Scientist: The target is a glyoxalase family protein from Bifidobacterium: MIDHITLHVSDVGRSLEFYTRLLAPLGYITKVRHGETVGFGANDGTPRSDFYLSPRPASVEPSPQAAAPEQPSPVTHIAFRADGESSVRRFHQAGIAAGGKDNGEAGPRDYHPGYYAAFIVDPDGNNIEAVVDWSHHATLPAASPRDS

The starting binder is a 94-residue minibinder: SKKEFKKYFPKIVKEAIKKIKKKIGASSDSETEVIKIKPDEGAFDIIIDGEKFILLAVLEEDDNGDLYFFVTVVKYTPDGSELLFNFNINIKKQ

Predicted starting complex, target first:
Amino acid sequence: MIDHITLHVSDVGRSLEFYTRLLAPLGYITKVRHGETVGFGANDGTPRSDFYLSPRPASVEPSPQAAAPEQPSPVTHIAFRADGESSVRRFHQAGIAAGGKDNGEAGPRDYHPGYYAAFIVDPDGNNIEAVVDWSHHATLPAASPRDS
Amino acid sequence: SKKEFKKYFPKIVKEAIKKIKKKIGASSDSETEVIKIKPDEGAFDIIIDGEKFILLAVLEEDDNGDLYFFVTVVKYTPDGSELLFNFNINIKKQ
Repeated sequence: MIDHITLHVSDVGRSLEFYTRLLAPLGYITKVRHGETVGFGANDGTPRSDFYLSPRPASVEPSPQAAAPEQPSPVTHIAFRADGESSVRRFHQAGIAAGGKDNGEAGPRDYHPGYYAAFIVDPDGNNIEAVVDWSHHATLPAASPRDS
Repeated sequence: SKKEFKKYFPKIVKEAIKKIKKKIGASSDSETEVIKIKPDEGAFDIIIDGEKFILLAVLEEDDNGDLYFFVTVVKYTPDGSELLFNFNINIKKQ
């Protein structure tokens, strides 16, 4: 189990506003600030954060191959668990409304059983996914008012 | 659709302001501003006495096929946010 991820972004203020909108349908809120780093976590009444935004490190050289004429932009792919297909659809609409780029409408995928996902490109070109699959009946009990 | 968002935008905003003011204990006379982000896609902000609230309205269909807007309200600051509540605005088919 991954405990947390830090995403290094070009503009923390811009990404903070973007991710606050994008992740709200998944029940994420900002919980903590450590200097220029902001932490997001599930709205579960705990201080736990598992997704962080930090500015790109100033001391990191772009590449030992900086003499190369083209250096690819650092991009990553992060998938967040959703608690249902409605949350995946809301995530996608939130991402578009927040100024992200559509990278896959909410819908089924041919990955593994019950896979339903949507994809949004963030301000720095990262591919951000919300997903629910065959395991969605195992949602976190403390954060969701479920009848079944 | 963008047409449904445009038609219902005034009602969504009116209900959102009412519910936020009740939730935070603001008077009906509190200074209120609406900021359109992408209103045809359901994104707008509300400022009440300098406090920012992020709203997202999503067009959805229930199990009976009836349309509604699902509206999420988040209190926003750079140091933290809070999911205040959600509410629905029903749509009648014409």

What does the site look like?

Colleague: The binder's strands lie across target helices bearing Glu17, Arg21, Ala24, Arg90 and Ala97, and reach a target strand running through Thr30 to Arg33. The site mixes charges with small hydrophobic patches. Every structure and binding outcome here is computed, not measured.

Scientist: What does p.Glu82Val do in the binder's fifth strand?

Colleague: Predicted affinity is essentially unchanged, so the starting design remains the running best. Glutamate only grazes target Ile29, and valine makes no lasting contact, although binder Leu84 now meets target Gly27 and Ile29.

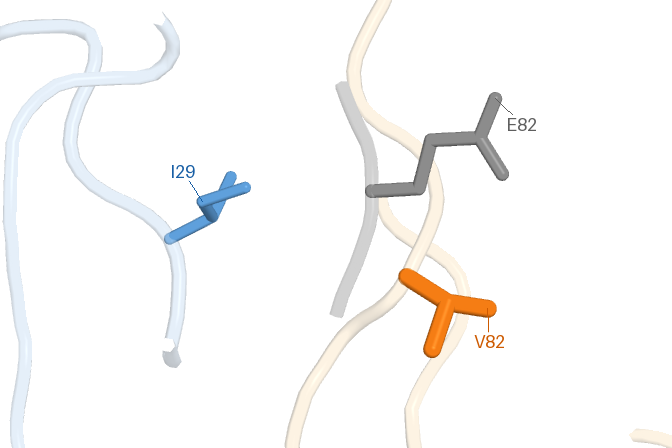
The p.Glu82Val change near target Ile29, with the old side chain gray, the new one orange and target residues blue. Only one of the repeated predictions is pictured each time, with dashes for its possible hydrogen bonds; some don't hold up in repeat predictions, and the text doesn't count them.

Scientist: And p.Thr72Ile, in the fourth strand?

Colleague: It outperforms in silico and becomes the running best. Threonine has no steady partner, whereas isoleucine rests against target Ala24 and Pro25, probably because a larger nonpolar side chain suits that patch. Binder Leu56 also reaches Pro25, and the backbone of binder Leu59 hydrogen-bonds to target Gln93, though binder Tyr76 loses contacts.

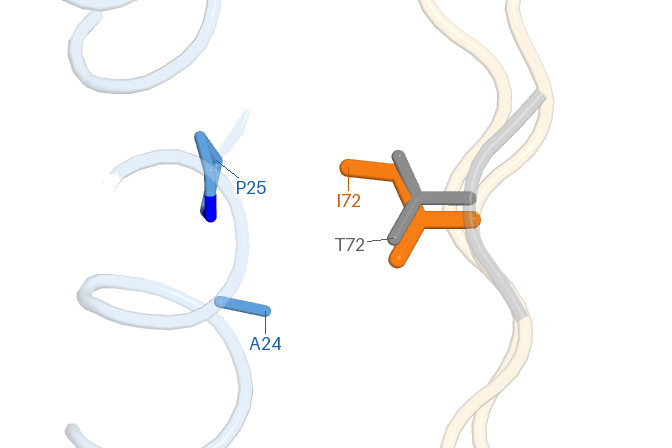
The p.Thr72Ile change with target Ala24 and Pro25.

Scientist: Building on that, what about p.Leu83Trp in the fifth strand?

Colleague: The design performs comparably in silico, and leucine stays. Leucine touches target Ala24, Gly27, Ile29 and Asn43, while tryptophan keeps only Ala24. New hydrogen bonds from binder Ser81 to target Thr30 may compensate.

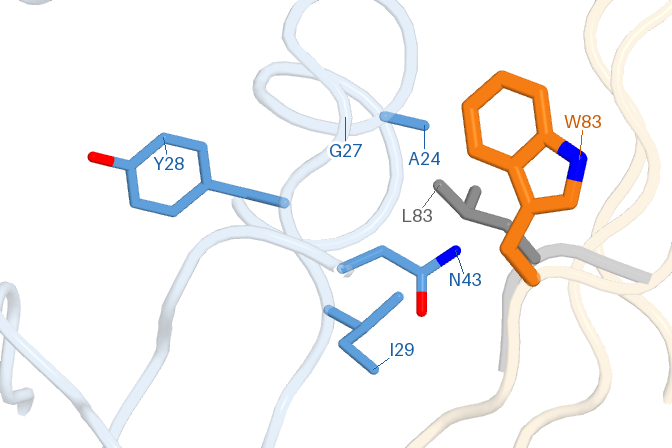
The p.Leu83Trp change with target Ala24, Gly27, Ile29 and Asn43.

Scientist: How does p.Asp45Glu fare in the second strand?

Colleague: It is expected to reduce affinity and is dropped. Both acids form a salt bridge with target Arg21, but binder Ile54 loses target Thr20 and binder Leu56 loses target Pro25. The longer side chain may disturb the neighboring fit.

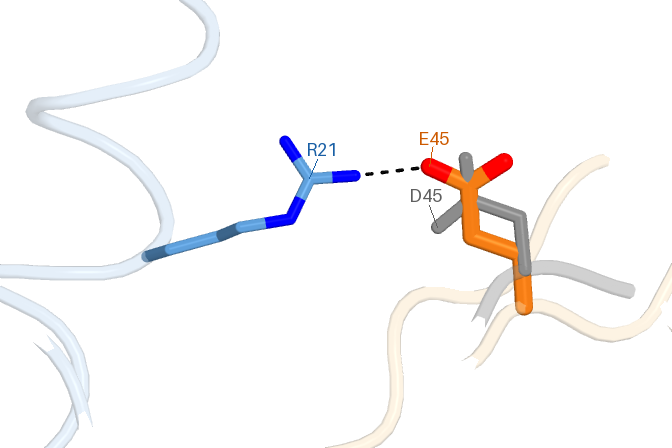
The p.Asp45Glu change with target Arg21.

Scientist: What happens with p.Val58Tyr, in the third strand?

Colleague: That design underperforms in silico, so valine stays. Tyrosine keeps valine's contacts with target Arg90 and Gln93 and adds a hydrogen bond to the Arg90 backbone. Despite further hydrogen bonds to Gln93, binder Glu41 and Ala43 leave target Ala97, suggesting that the bulky ring shifts the sheet.

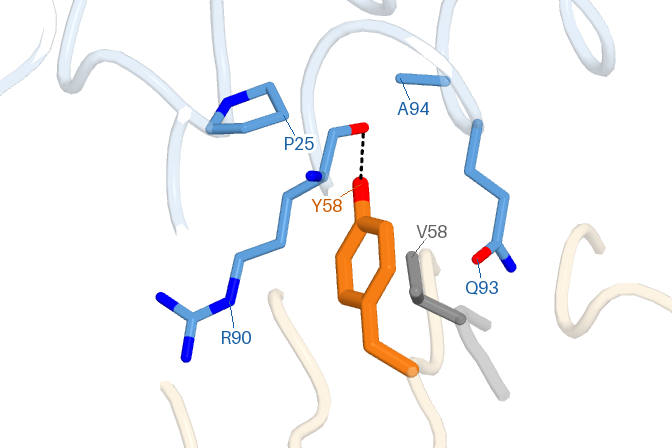
The p.Val58Tyr change with target Arg90 and Gln93.

Scientist: And p.Lys38Phe, in the first strand?

Colleague: Reduced affinity is expected, and lysine is kept. Phenylalanine touches target Ala97 as lysine does and adds Gly99, but binder contacts with target Thr20 and Pro25 disappear. The local gain may cost fit elsewhere.

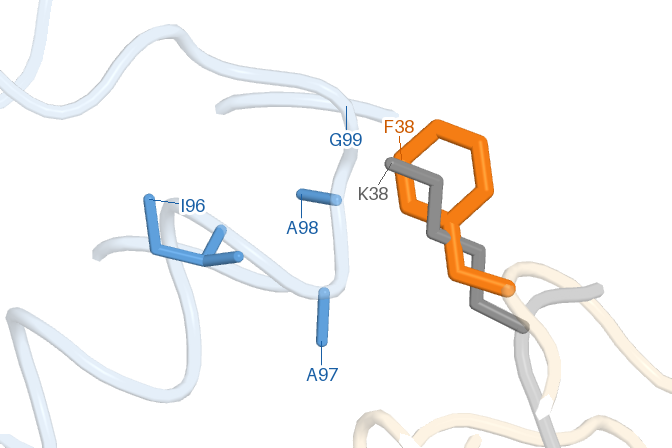
The p.Lys38Phe change with target Ala97 and Gly99.

Scientist: What about p.Pro78Trp, in the loop after the fourth strand?

Colleague: It makes no clear difference in silico and is not adopted. Proline only brushes target Arg33. Tryptophan hydrogen-bonds to it, but through the backbone, so the large ring seems to add little.

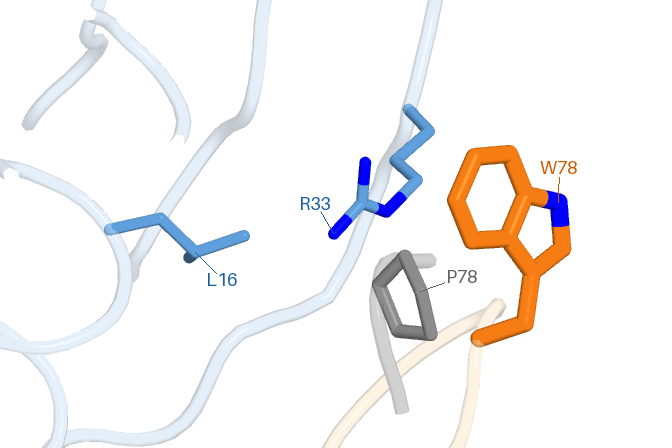
The p.Pro78Trp change with target Leu16 and Arg33.

Scientist: What does p.Leu56Glu do in the third strand?

Colleague: It underperforms the running best in silico and is set aside. Leucine lies against target Pro25 and Ala94, and glutamate retains only Ala94. A charge is probably ill suited to these nonpolar neighbors.

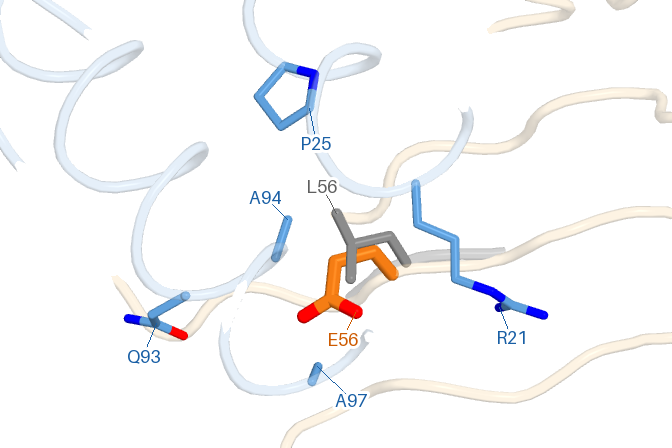
The p.Leu56Glu change with target Pro25 and Ala94.

Scientist: And p.Phe70Met, in the fourth strand?

Colleague: This change is expected to reduce affinity, so phenylalanine remains. Both residues contact target Arg90, and the contacts alone do not explain the difference. A flat aromatic ring may suit arginine better than a flexible chain does.

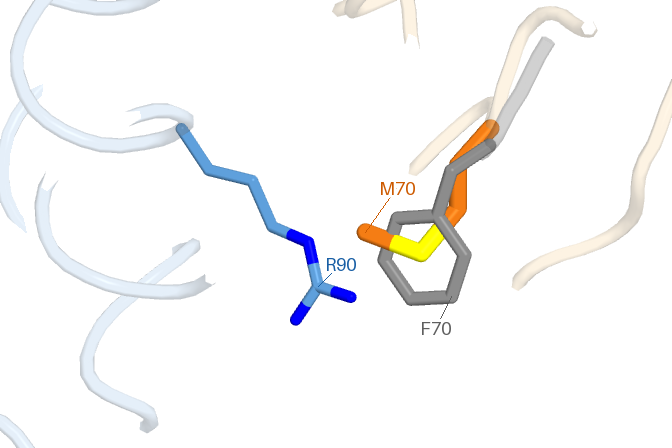
The p.Phe70Met change with target Arg90.

Scientist: Back at binder position 82, how does p.Glu82Arg do?

Colleague: Predicted affinity holds level, and the running best stands. Arginine skims target Ile29 just as glutamate does, so the sign of the charge seems unimportant here.

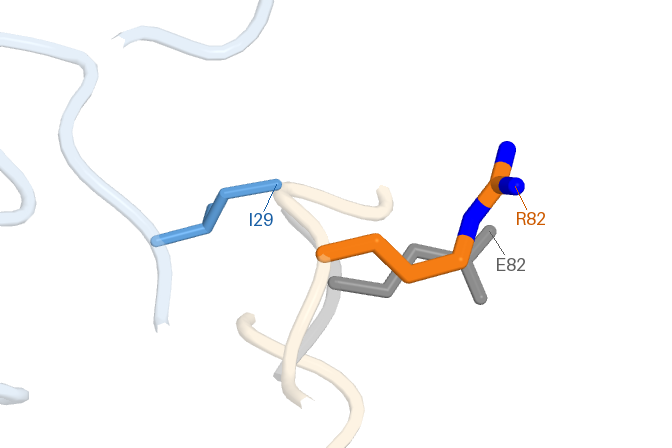
The p.Glu82Arg change near target Ile29.

Scientist: What about p.Asp45Gly, in the second strand?

Colleague: It is expected to reduce affinity sharply and is discarded. Glycine cannot make aspartate's salt bridge to target Arg21, and it may also loosen the strand. The prediction yields no reliable binding arrangement, so the new contacts cannot be described.

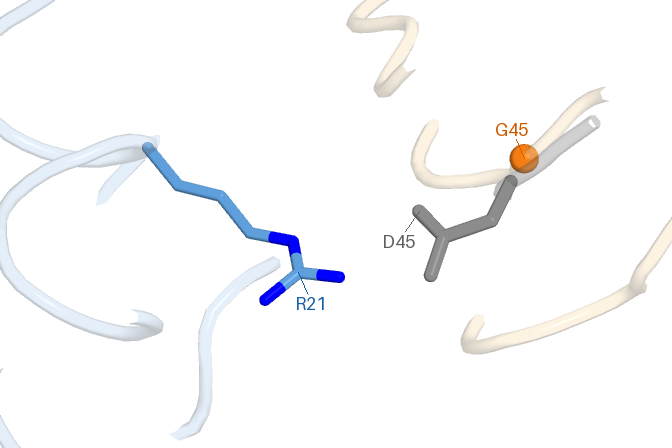
The p.Asp45Gly change with target Arg21.

Scientist: And p.Gly80Lys, at the start of the fifth strand?

Colleague: This one is expected to enhance affinity, and it becomes the running best. Glycine hardly reaches target Thr30, while lysine lies along target Lys31, presumably using its hydrocarbon stretch, since the charges are alike. Binder Tyr76 regains target Glu17 and Thr20, and binder Leu56 trades target Pro25 and Ala94 for Arg21, so the benefit may be spread out.

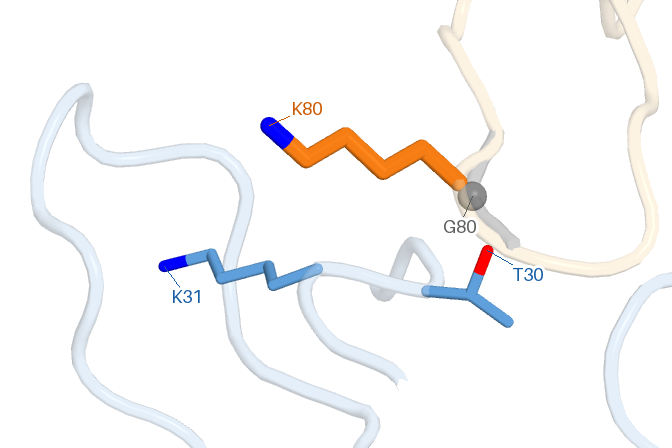
The p.Gly80Lys change with target Thr30 and Lys31.

Scientist: With Ile72 and Lys80 in the binder, what does p.Phe70Asp do?

Colleague: It underperforms in silico and is not kept. Aspartate preserves the contact with target Arg90 and even adds a salt bridge. Taken with the methionine result, this suggests that the ring matters more than a complementary charge.

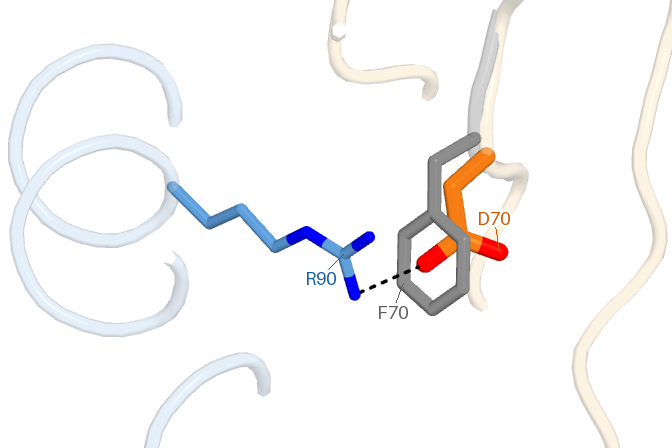
The p.Phe70Asp change with target Arg90.

Scientist: How about p.Tyr76Met, in the fourth strand?

Colleague: Affinity is expected to fall, so tyrosine stays. Its ring covers target Leu16, Glu17 and Thr20, whereas methionine only grazes Thr20. The backbone of binder Pro78 also loses its hydrogen bond to target Arg33. The broad ring probably helps seat this end of the sheet.

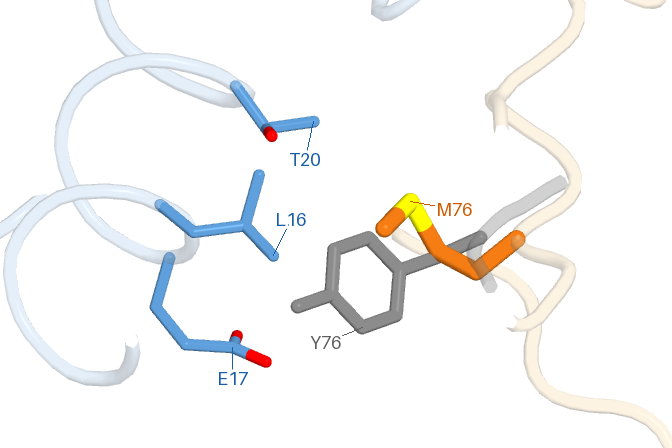
The p.Tyr76Met change with target Leu16, Glu17 and Thr20.

Scientist: And p.Glu82Gln, in the fifth strand?

Colleague: The design is on a par with the running best in silico and does not replace it. Removing the charge leaves the same faint contact with target Ile29.

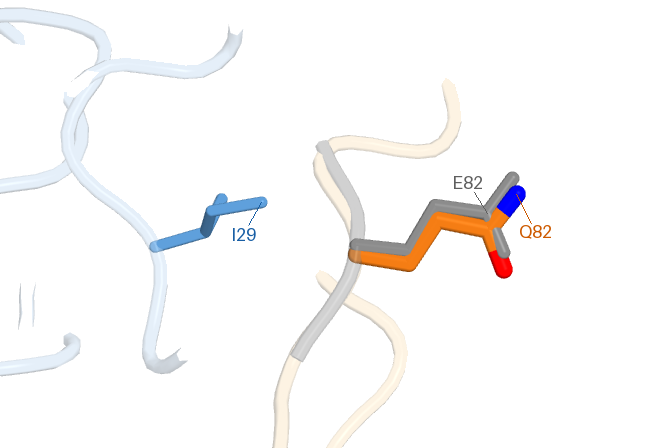
The p.Glu82Gln change near target Ile29.

Scientist: What about p.Glu82Asp?

Colleague: No real shift in affinity is predicted, and glutamate stays. The shorter acid brushes target Asn43 as well as Ile29, but like the other residues tried here, it remains peripheral.

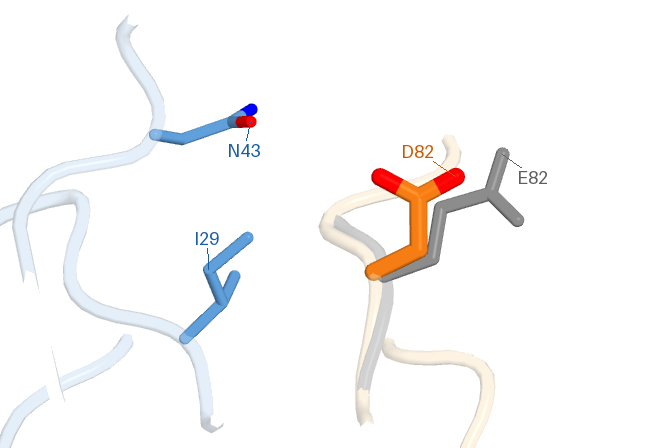
The p.Glu82Asp change near target Ile29 and Asn43.

Scientist: And p.Asn88Glu, farther along that strand?

Colleague: It is neutral in silico and is not carried forward. Neither residue engages the target steadily, and a new hydrogen bond from the backbone of binder Lys80 to target Thr30 brings no evident benefit.

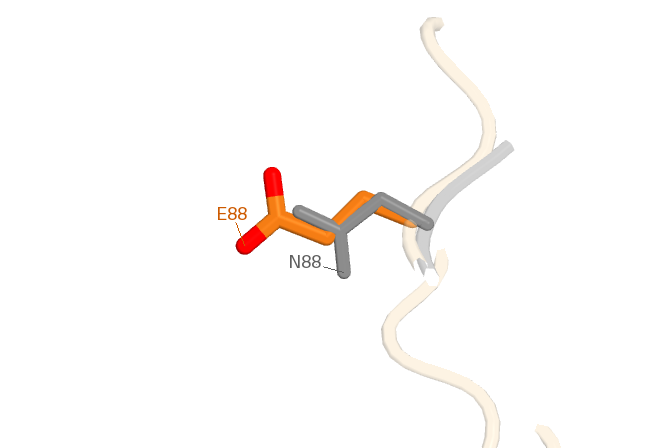
The p.Asn88Glu change, with no target residue close enough to be drawn.

Scientist: Which design comes out best overall?

Colleague: The one carrying p.Thr72Ile and p.Gly80Lys. It far outperforms the starting design in silico, and its interface is predicted with confidence. Its sequence is: SKKEFKKYFPKIVKEAIKKIKKKIGASSDSETEVIKIKPDEGAFDIIIDGEKFILLAVLEEDDNGDLYFFVIVVKYTPDKSELLFNFNINIKKQ

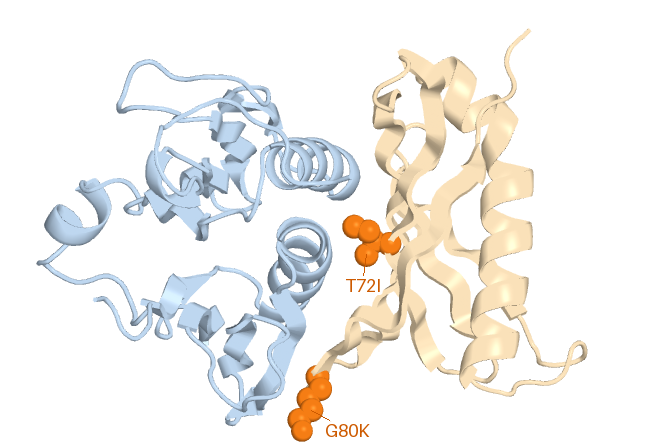
The final complex, with the target pale blue, the binder pale orange and the side chains that differ from the start as orange spheres.

Scientist: So what does this target want from a binder?

Colleague: The predictions favor a short acid at binder position 45, paired with target Arg21, and aromatic rings at 70 and 76, against target Arg90 and the Leu16, Glu17 and Thr20 patch respectively. They favor aliphatic residues at binder positions 56 and 72, a compact valine at 58, and lysines at 38 and 80, beside target Ala97 and Lys31.

Binder Lys52, Glu60 and Asp79 form modelled salt bridges with target Glu17, Arg90 and Arg33, and binder Ser81 hydrogen-bonds to target Thr30, though none is varied here. Binder positions 78, 82, 83 and 88 tolerate the changes tried.

The predictions argue against removing or lengthening the acid at 45, replacing either ring, putting an acid at 56, or adding bulky aromatics at 38 or 58. An extra hydrogen bond or salt bridge is not enough to raise predicted affinity when the surrounding fit suffers.